# Side-chain swaps in a nanobody directed at an actinomycete head-tail adaptor protein

A protein surface that mixes exposed backbone, nonpolar side chains and acidic groups poses a problem of balance: a binder must cover the nonpolar parts while giving partners to the polar groups it shields from water. The site considered here, built from strands and loops of a head-tail adaptor protein from Actinomycetes, was such a surface.

Target sequence: MSSADTIGLWHGIQRNTENASFAVNDIYRESDASVRVLLRVAAPEVQHHTLRIGETFPVRDETWKLAELTGWPSEDDWTVVLRRVTAASA

Starting nanobody (VHH) sequence: QVQLVETGGGLVQPGGSLRLSCTASGFPLDFYGMNWVRQAPGKGLEWLSSIRPRTGTTTYADSVKGRFTISRDNAKNTLYLQMNSLQPDDTAVYFCAREASVLSGSLFAYWGQGTQVTVSS

All structures were computed, and each change in binding reflected a prediction model's assessment of the interface rather than a measurement. Each candidate was made from the parent, meaning the best design up to that point. Residues were numbered sequentially along each chain, without an antibody numbering scheme.

In the starting model, all three binding loops (CDRs) met the target. In CDR1, Phe31 lay against target Thr6, Ile7, Gly8 and Val81, and Tyr32 hydrogen-bonded to target Glu68. In CDR2, Arg52 paired with target Asp77, and Arg54 rested on target Trp10. CDR3 ran along target Glu68 to Trp72 and reached target Ala33 to Val35.

## 1. Ala100Gly

In terms of binding the target, Ala100Gly was predicted to make the nanobody inferior to the parent. Ala100 in CDR3 had only grazed target Thr70, and glycine likewise just brushed target Leu69 and Thr70. Binder Tyr32 and Glu99 gained contacts with Thr70, but binder Ser101 lost its hydrogen bond to the Leu69 backbone. The flexibility of glycine may have loosened the loop.

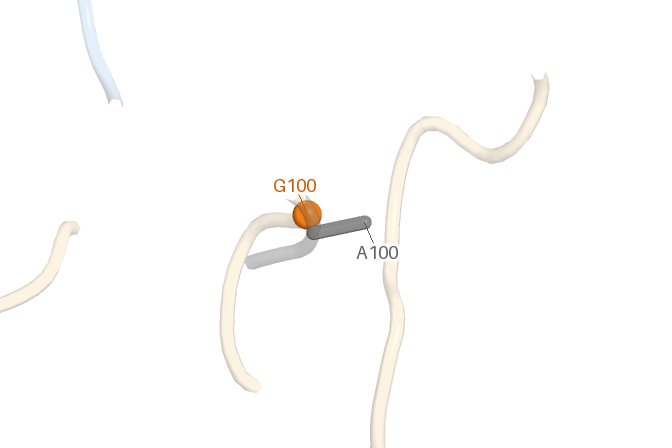
Ala100Gly, with the old side chain gray and the new one orange; target residues, blue in close-ups, were too distant to be drawn here. In every panel, a dashed line is a polar contact in that particular model; the description keeps to bonds found in a majority of the models.

## 2. Phe31Thr

Predicted affinity after Phe31Thr stood far below that of the parent. The CDR1 ring had covered target Thr6, Ile7, Gly8 and Val81, whereas the threonine variant could not be placed reliably on the target. A small, polar side chain probably could not replace that nonpolar cover.

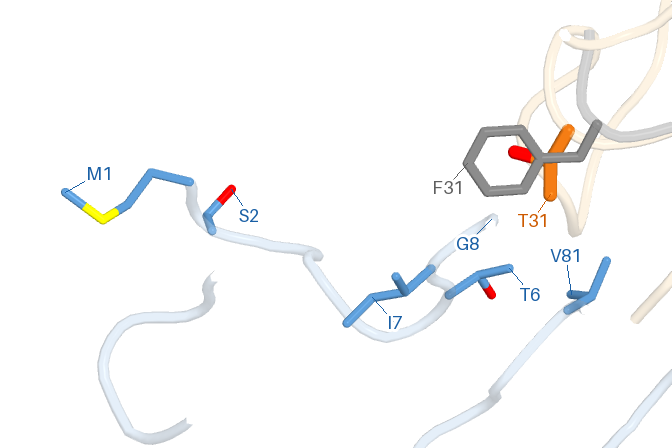
Phe31Thr beside target Met1, Ser2, Thr6, Ile7, Gly8 and Val81.

## 3. Phe31Leu

Here Phe31Leu raised modelled binding, and the candidate became the parent. Of the ring's partners, leucine kept only target Gly8, while binder Arg54 gained a hydrogen bond to the backbone of target Trp78. Leucine may have preserved enough nonpolar character while letting CDR2 settle, but its reduced packing did not itself explain the gain.

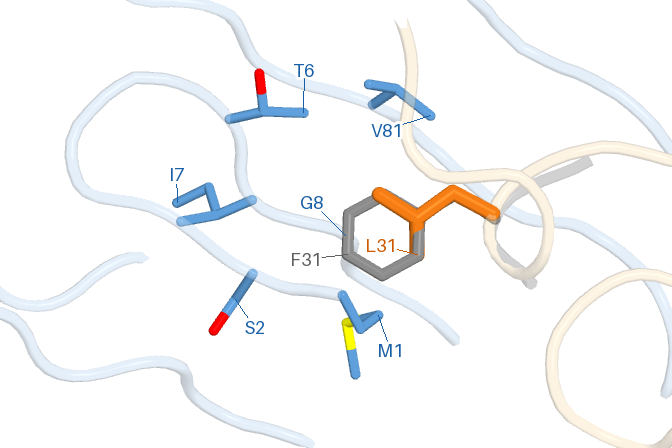
Phe31Leu with target Thr6, Ile7, Gly8 and Val81 among its neighbours.

## 4. Leu31Gln and Ser101Gly

As a binder of the target, the candidate carrying Leu31Gln and Ser101Gly was predicted to be far inferior to the parent. Leu31 had touched target Gly8, and Ser101 in CDR3 had hydrogen-bonded to the backbone of target Leu69. No dependable bound arrangement emerged after the swaps. A polar amide in CDR1, a looser CDR3 or both could have been responsible.

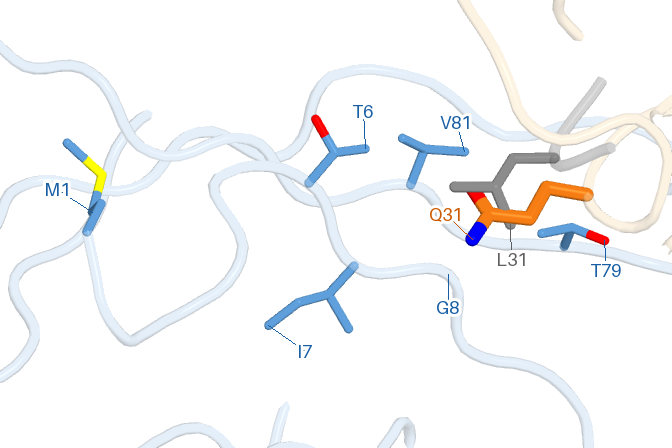
Leu31Gln near target Thr6, Ile7, Gly8, Thr79 and Val81.

## 5. Ser101Pro and Leu103Gly

Computed affinity after Ser101Pro and Leu103Gly fell far below the parent's. In CDR3, Ser101 had bonded to the backbone of target Leu69, and Leu103 had lain across target Ala33, Ser34 and Val35. The new complex was too uncertain for contacts to be assigned. Proline cannot donate a hydrogen bond and glycine has no side chain to pack, so either swap was a plausible cause.

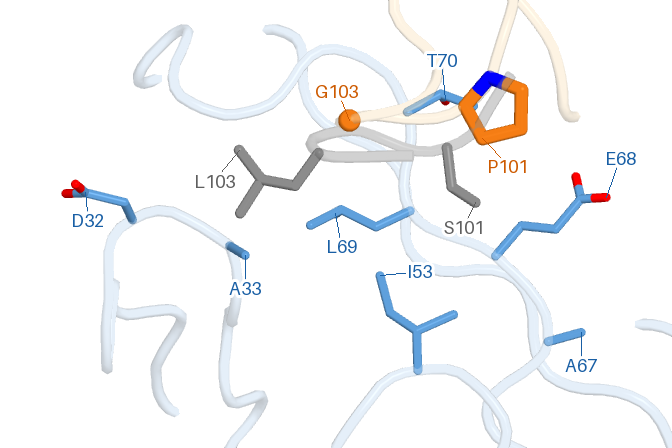
Ser101Pro and Leu103Gly with target Asp32, Ala33, Ile53, Glu68, Leu69 and Thr70.

## 6. Leu31Phe and Pro53Ala

Together, Leu31Phe and Pro53Ala sharply lowered predicted binding. Phenylalanine spread from target Gly8 back onto Thr6, Ile7 and Val81, while alanine in CDR2 scarcely reached target Thr79, where proline had rested. Binder Pro28 left target Thr6, and binder Arg54 lost its bond to the target Trp78 backbone. The candidate reversed an earlier gain and removed a rigid loop residue, and the two effects could not be separated.

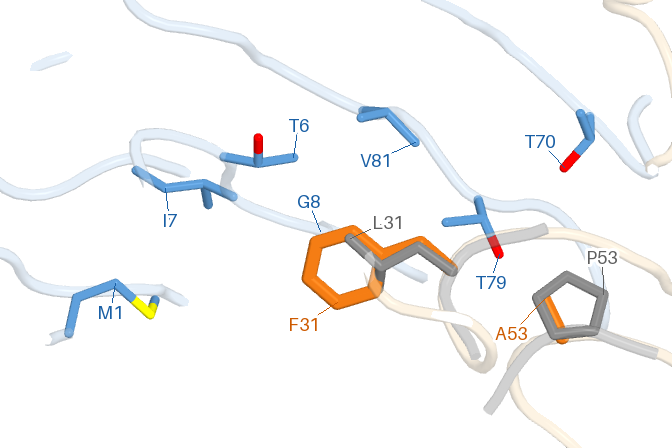
Leu31Phe and Pro53Ala with target Thr6, Ile7, Gly8, Thr79 and Val81.

## 7. Glu99Gln and Val102Leu

For binding the target, Glu99Gln with Val102Leu was expected to leave the nanobody much inferior to the parent. In CDR3, Glu99 had leaned on target Thr70, and Val102 had made a backbone-to-backbone hydrogen bond with target Leu69 amid close packing. The variant found no trustworthy placement. The longer leucine may have disturbed that pairing, although the lost charge could also have mattered.

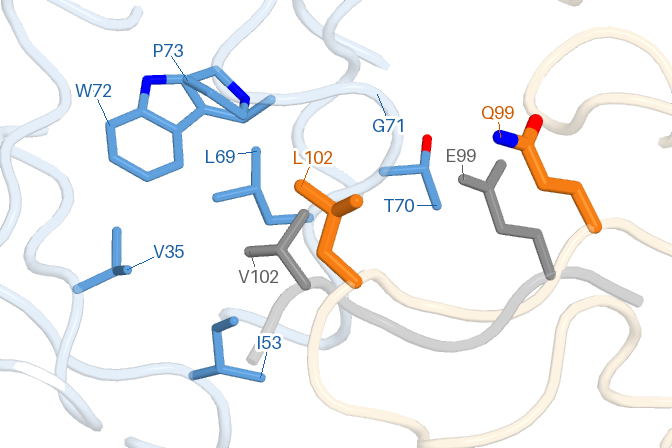
Glu99Gln and Val102Leu near target Val35, Ile53, Leu69, Thr70 and Trp72.

## 8. Asp30Glu and Leu31Trp

Modelled affinity after Asp30Glu and Leu31Trp stood above that of the parent, and both CDR1 swaps were carried forward. Where leucine had met only target Gly8, tryptophan covered target Ser2, Thr6, Ile7, Gly8, Trp10 and Val81, and its backbone hydrogen-bonded to target Thr79. Asp30 had touched target Met1, but Glu30 had no lasting partner.

CDR2 also adjusted: Arg52 and Pro53 gained contacts with target Asp77, while Arg54 released the backbone of target Asp76. A broad, flat indole suits the open surface over a glycine and seemed the likelier source of the gain, though this candidate did not isolate it.

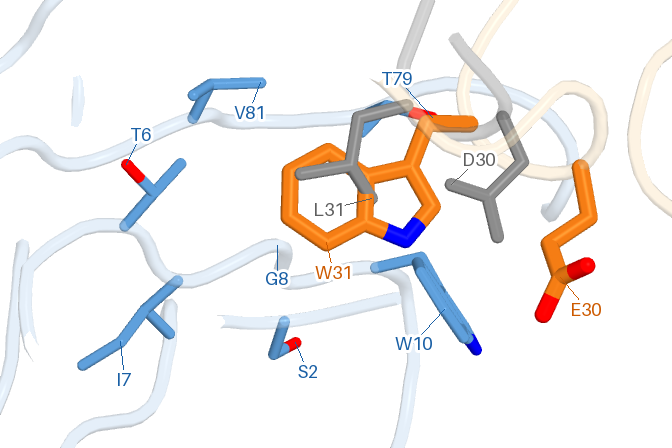
Asp30Glu and Leu31Trp with target Ser2, Thr6, Ile7, Gly8, Trp10, Thr79 and Val81.

## 9. Leu103Ile

Here Leu103Ile greatly lowered computed binding. Leucine in CDR3 had spanned target Ala33, Ser34 and Val35; isoleucine kept Val35 and touched target Ile53, but left the rest uncovered. Because these side chains are equal in size and both nonpolar, the result pointed to shape, with branching next to the backbone apparently fitting this patch poorly.

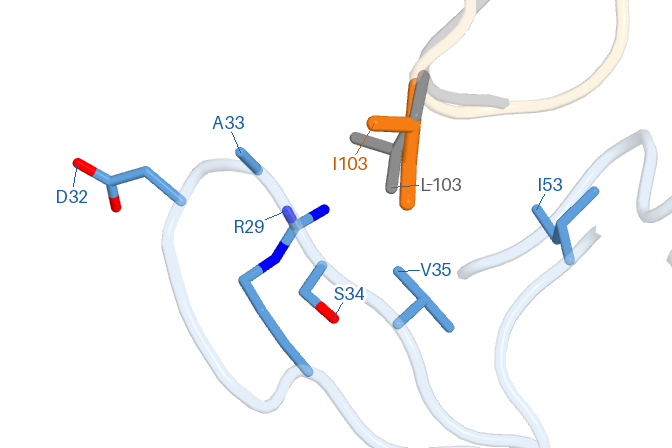
Leu103Ile among target Arg29, Asp32, Ala33, Ser34, Val35 and Ile53.

## 10. Trp31Phe

In predicted binding to the target, Trp31Phe made the nanobody far inferior to the parent. Phenylalanine retained target Thr6, Ile7, Gly8 and Trp10, but lost Ser2, Val81 and the backbone hydrogen bond to Thr79. Binder Pro53 and Arg54 also lost contacts with target Asp77. With Glu30 unchanged, this swap showed that the indole mattered in this parent, perhaps partly by positioning CDR2.

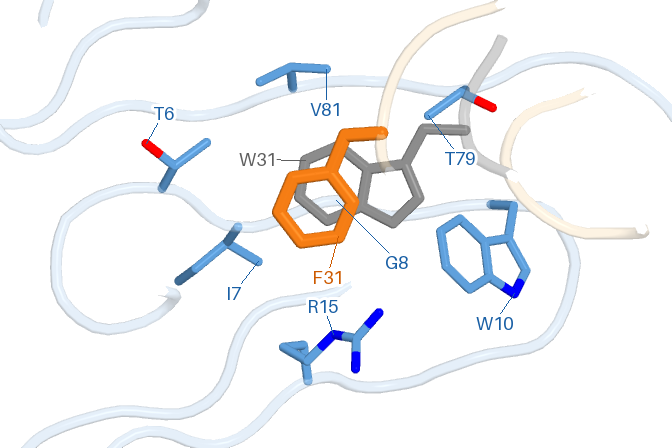
Trp31Phe over target Thr6, Ile7, Gly8, Trp10, Thr79 and Val81.

## 11. Glu99Thr

Expected affinity after Glu99Thr lay far below that of the parent. Glutamate in CDR3 had rested against target Thr70, which the shorter threonine hardly reached. Binder Arg52 and Pro53 traded contacts with target Asp77 for target Gly71, and binder Arg54 lost its backbone bond to Asp77. The length of Glu99 may therefore have helped keep the loops aligned on the target.

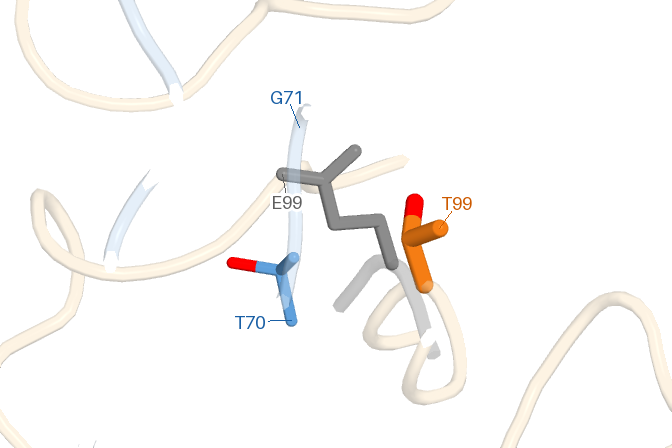
Glu99Thr next to target Thr70 and Gly71.

## 12. Tyr32Leu

The Tyr32Leu swap strongly reduced modelled binding. Tyrosine in CDR1 had hydrogen-bonded to target Glu68 and packed against both Glu68 and Thr70, whereas leucine kept only Thr70. Binder Trp31 slipped off target Val81, and CDR2 lost contacts with target Asp77. Ring and hydroxyl were removed together, so the loss could have reflected either.

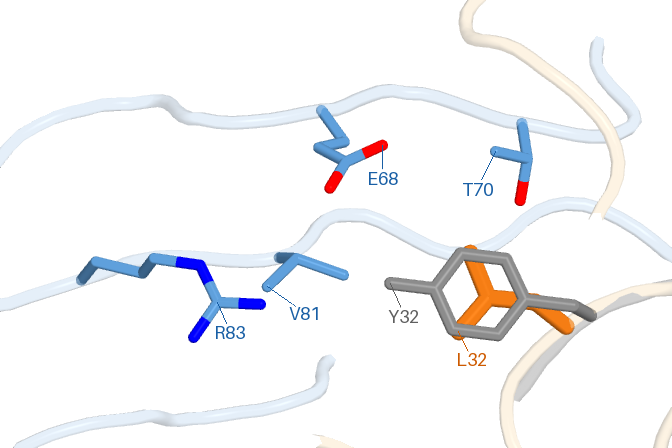
Tyr32Leu facing target Glu68, Thr70, Val81 and Arg83.

## 13. Arg54Leu

With respect to target binding, Arg54Leu was predicted to give a nanobody inferior to the parent. This CDR2 arginine had formed a salt bridge with target Asp77 and hydrogen bonds with target Asp77, Trp78 and Thr79, while resting on Trp10. Leucine lay against Trp10, Asp77 and Thr79 without any of those polar links. Packing alone apparently did not replace a charged hydrogen-bond donor beside an acidic loop.

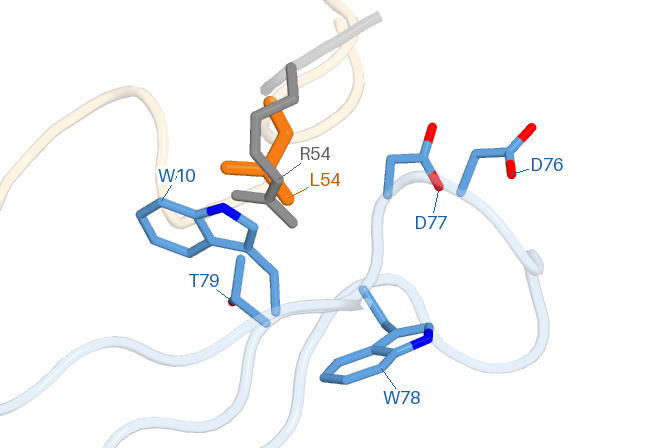
Arg54Leu with target Trp10, Asp76, Asp77, Trp78 and Thr79.

## 14. Pro53Ala

Computed affinity after Pro53Ala stood below the parent's. Proline in CDR2 had pressed against target Asp77, while alanine only skimmed Asp77 and Thr79. Binder Arg52 lost its hydrogen bond to the Asp77 backbone, and binder Arg54 lost its salt bridge. The rigid proline ring probably helped to orient the arginines on either side of it.

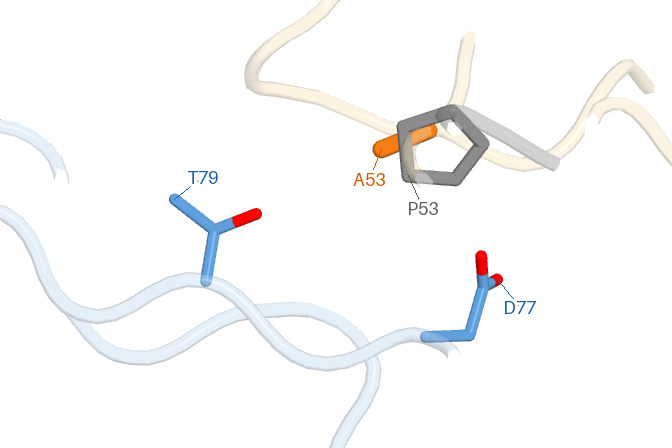
Pro53Ala beside target Asp77 and Thr79.

## 15. Tyr32Phe

Here Tyr32Phe raised predicted binding, and the candidate became the parent. Without its hydroxyl, the CDR1 ring gave up target Glu68, kept target Thr70 and picked up target Val81. Set beside Tyr32Leu, this suggested that the aromatic ring was the useful part. The hydrogen bond may have been worth little, since both partners must shed water to form it.

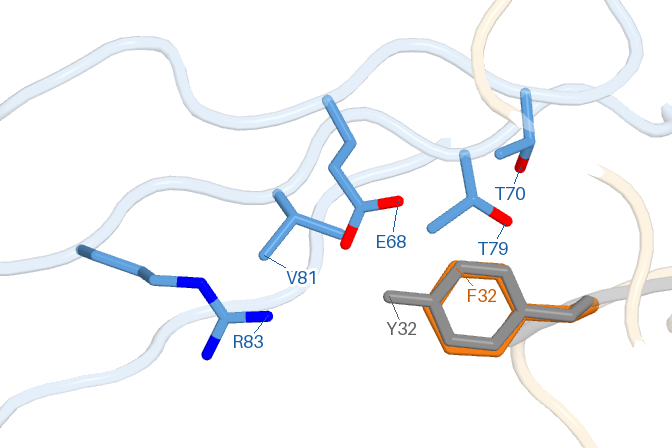
Tyr32Phe with target Glu68, Thr70, Thr79, Val81 and Arg83.

## 16. Arg98Gly

In modelled binding to the target, Arg98Gly left the nanobody inferior to the parent. Arginine at the base of CDR3 had formed a salt bridge with target Glu68, and glycine made no persistent contact. Binder Phe32 and Tyr110 picked up contacts with Glu68, but these neutral groups apparently did not make up for the lost charge pair or the added backbone freedom.

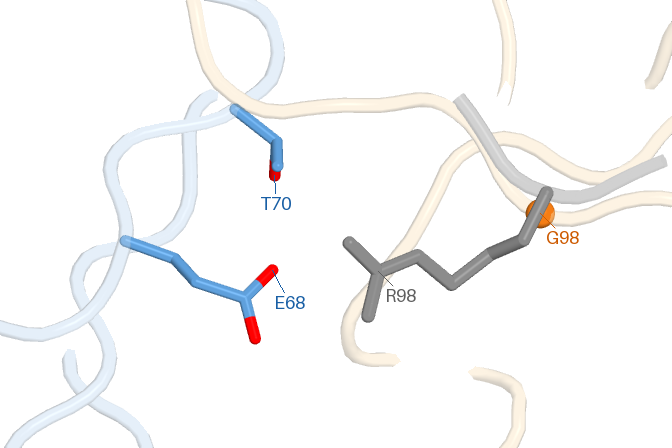
Arg98Gly near target Glu68 and Thr70.

## 17. Trp31Ser

Predicted affinity after Trp31Ser dropped far below that of the parent. Serine preserved the backbone hydrogen bond to target Thr79, but none of the indole's packing on target Met1, Ser2, Thr6, Ile7, Gly8 and Trp10. Binder Arg52 and Arg54 also lost polar links to target Asp77. The backbone bond thus seemed insufficient without a side chain to cover the strand.

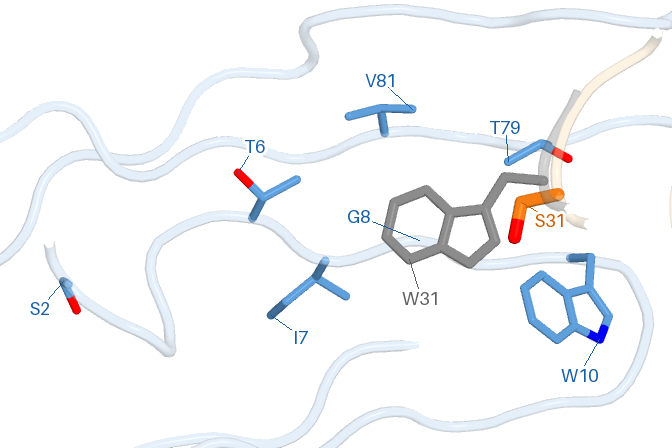
Trp31Ser with target Ser2, Thr6, Ile7, Gly8, Trp10 and Thr79.

## 18. Pro53His

The Pro53His swap steeply lowered expected binding. Proline had simply rested on target Asp77, while histidine added packing on target Trp78 and hydrogen bonds to the Asp77 backbone and target Thr79. However, binder Arg54 lost its salt bridge to Asp77 and its bonds to Trp78 and Thr79. Histidine appeared to gain its contacts by displacing a more valuable neighbour.

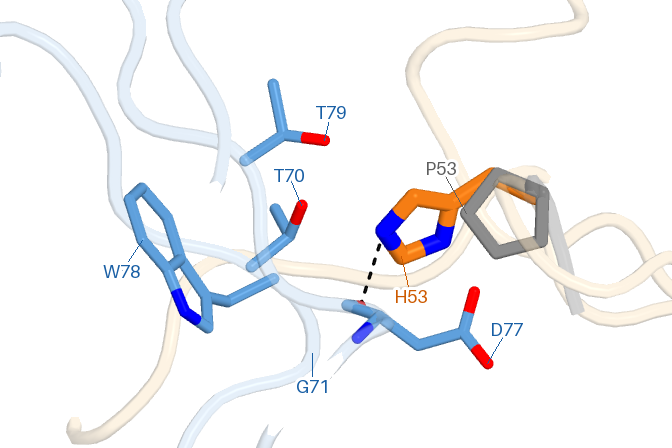
Pro53His among target Thr70, Gly71, Asp77, Trp78 and Thr79.

## 19. Trp31Phe in the Phe32 background

In terms of binding the target, Trp31Phe was predicted to make the nanobody far inferior to the parent, which by then carried Phe32. The smaller ring kept target Trp10 and the backbone bond to target Thr79, but left Met1, Ser2 and Thr6 to Gly8. Binder Arg52 and Arg54 lost links to target Asp77, supporting the inference that the indole also steadied CDR2.

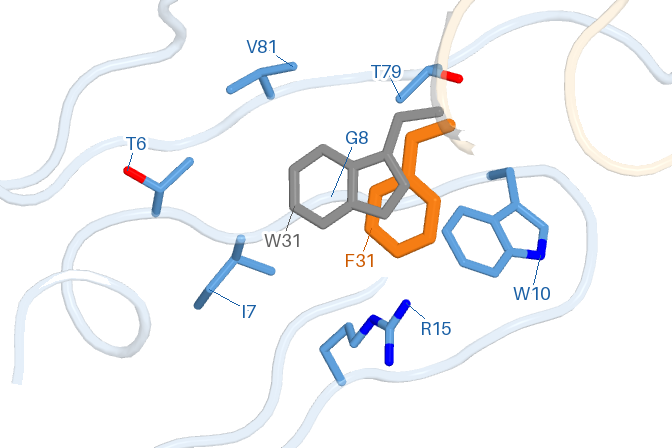
Trp31Phe beside target Thr6, Ile7, Gly8, Trp10, Arg15, Thr79 and Val81.

## The resulting design and the preferences of the site

The best design was candidate 15, which carried Asp30Glu, Phe31Trp and Tyr32Phe relative to the start. Its interface was modelled with confidence, and its predicted binding was far better than that of the starting nanobody.

Final sequence: QVQLVETGGGLVQPGGSLRLSCTASGFPLEWFGMNWVRQAPGKGLEWLSSIRPRTGTTTYADSVKGRFTISRDNAKNTLYLQMNSLQPDDTAVYFCAREASVLSGSLFAYWGQGTQVTVSS

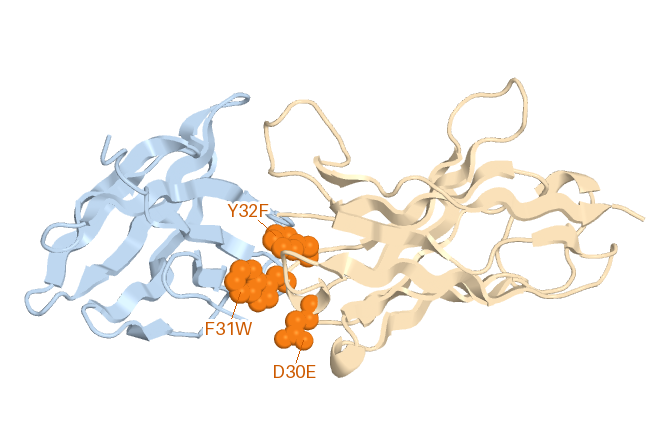
The whole final complex, with the target pale blue, the binder pale orange and the changed side chains Glu30, Trp31 and Phe32 as orange spheres.

In CDR1, the predictions favored tryptophan at position 31, spread over target Thr6 to Gly8 and Trp10. Serine and threonine fared poorly there, yet size was not the whole explanation, because leucine outranked phenylalanine. Position 32 did best with an aromatic ring lacking a hydroxyl, set against target Thr70 and Val81. The contribution of Glu30 was never isolated.

In CDR2, the predictions favored arginine at position 54 facing target Asp77, with proline at 53 rather than alanine or histidine. Binder Arg52 engaged the same aspartate but was not varied. In CDR3, they favored Arg98 opposite target Glu68, the long Glu99 on target Thr70, alanine over glycine at 100, and leucine over isoleucine at 103. Binder Ser101 and Val102 held the backbone of target Leu69, although they were changed only alongside other residues.

Overall, the models favored broad aromatic cover over the strands and positive charge beside the acidic residues. They argued against glycine swaps in CDR3, shorter or differently branched side chains at its packing positions, and new contacts made at the expense of the polar network around target Asp77.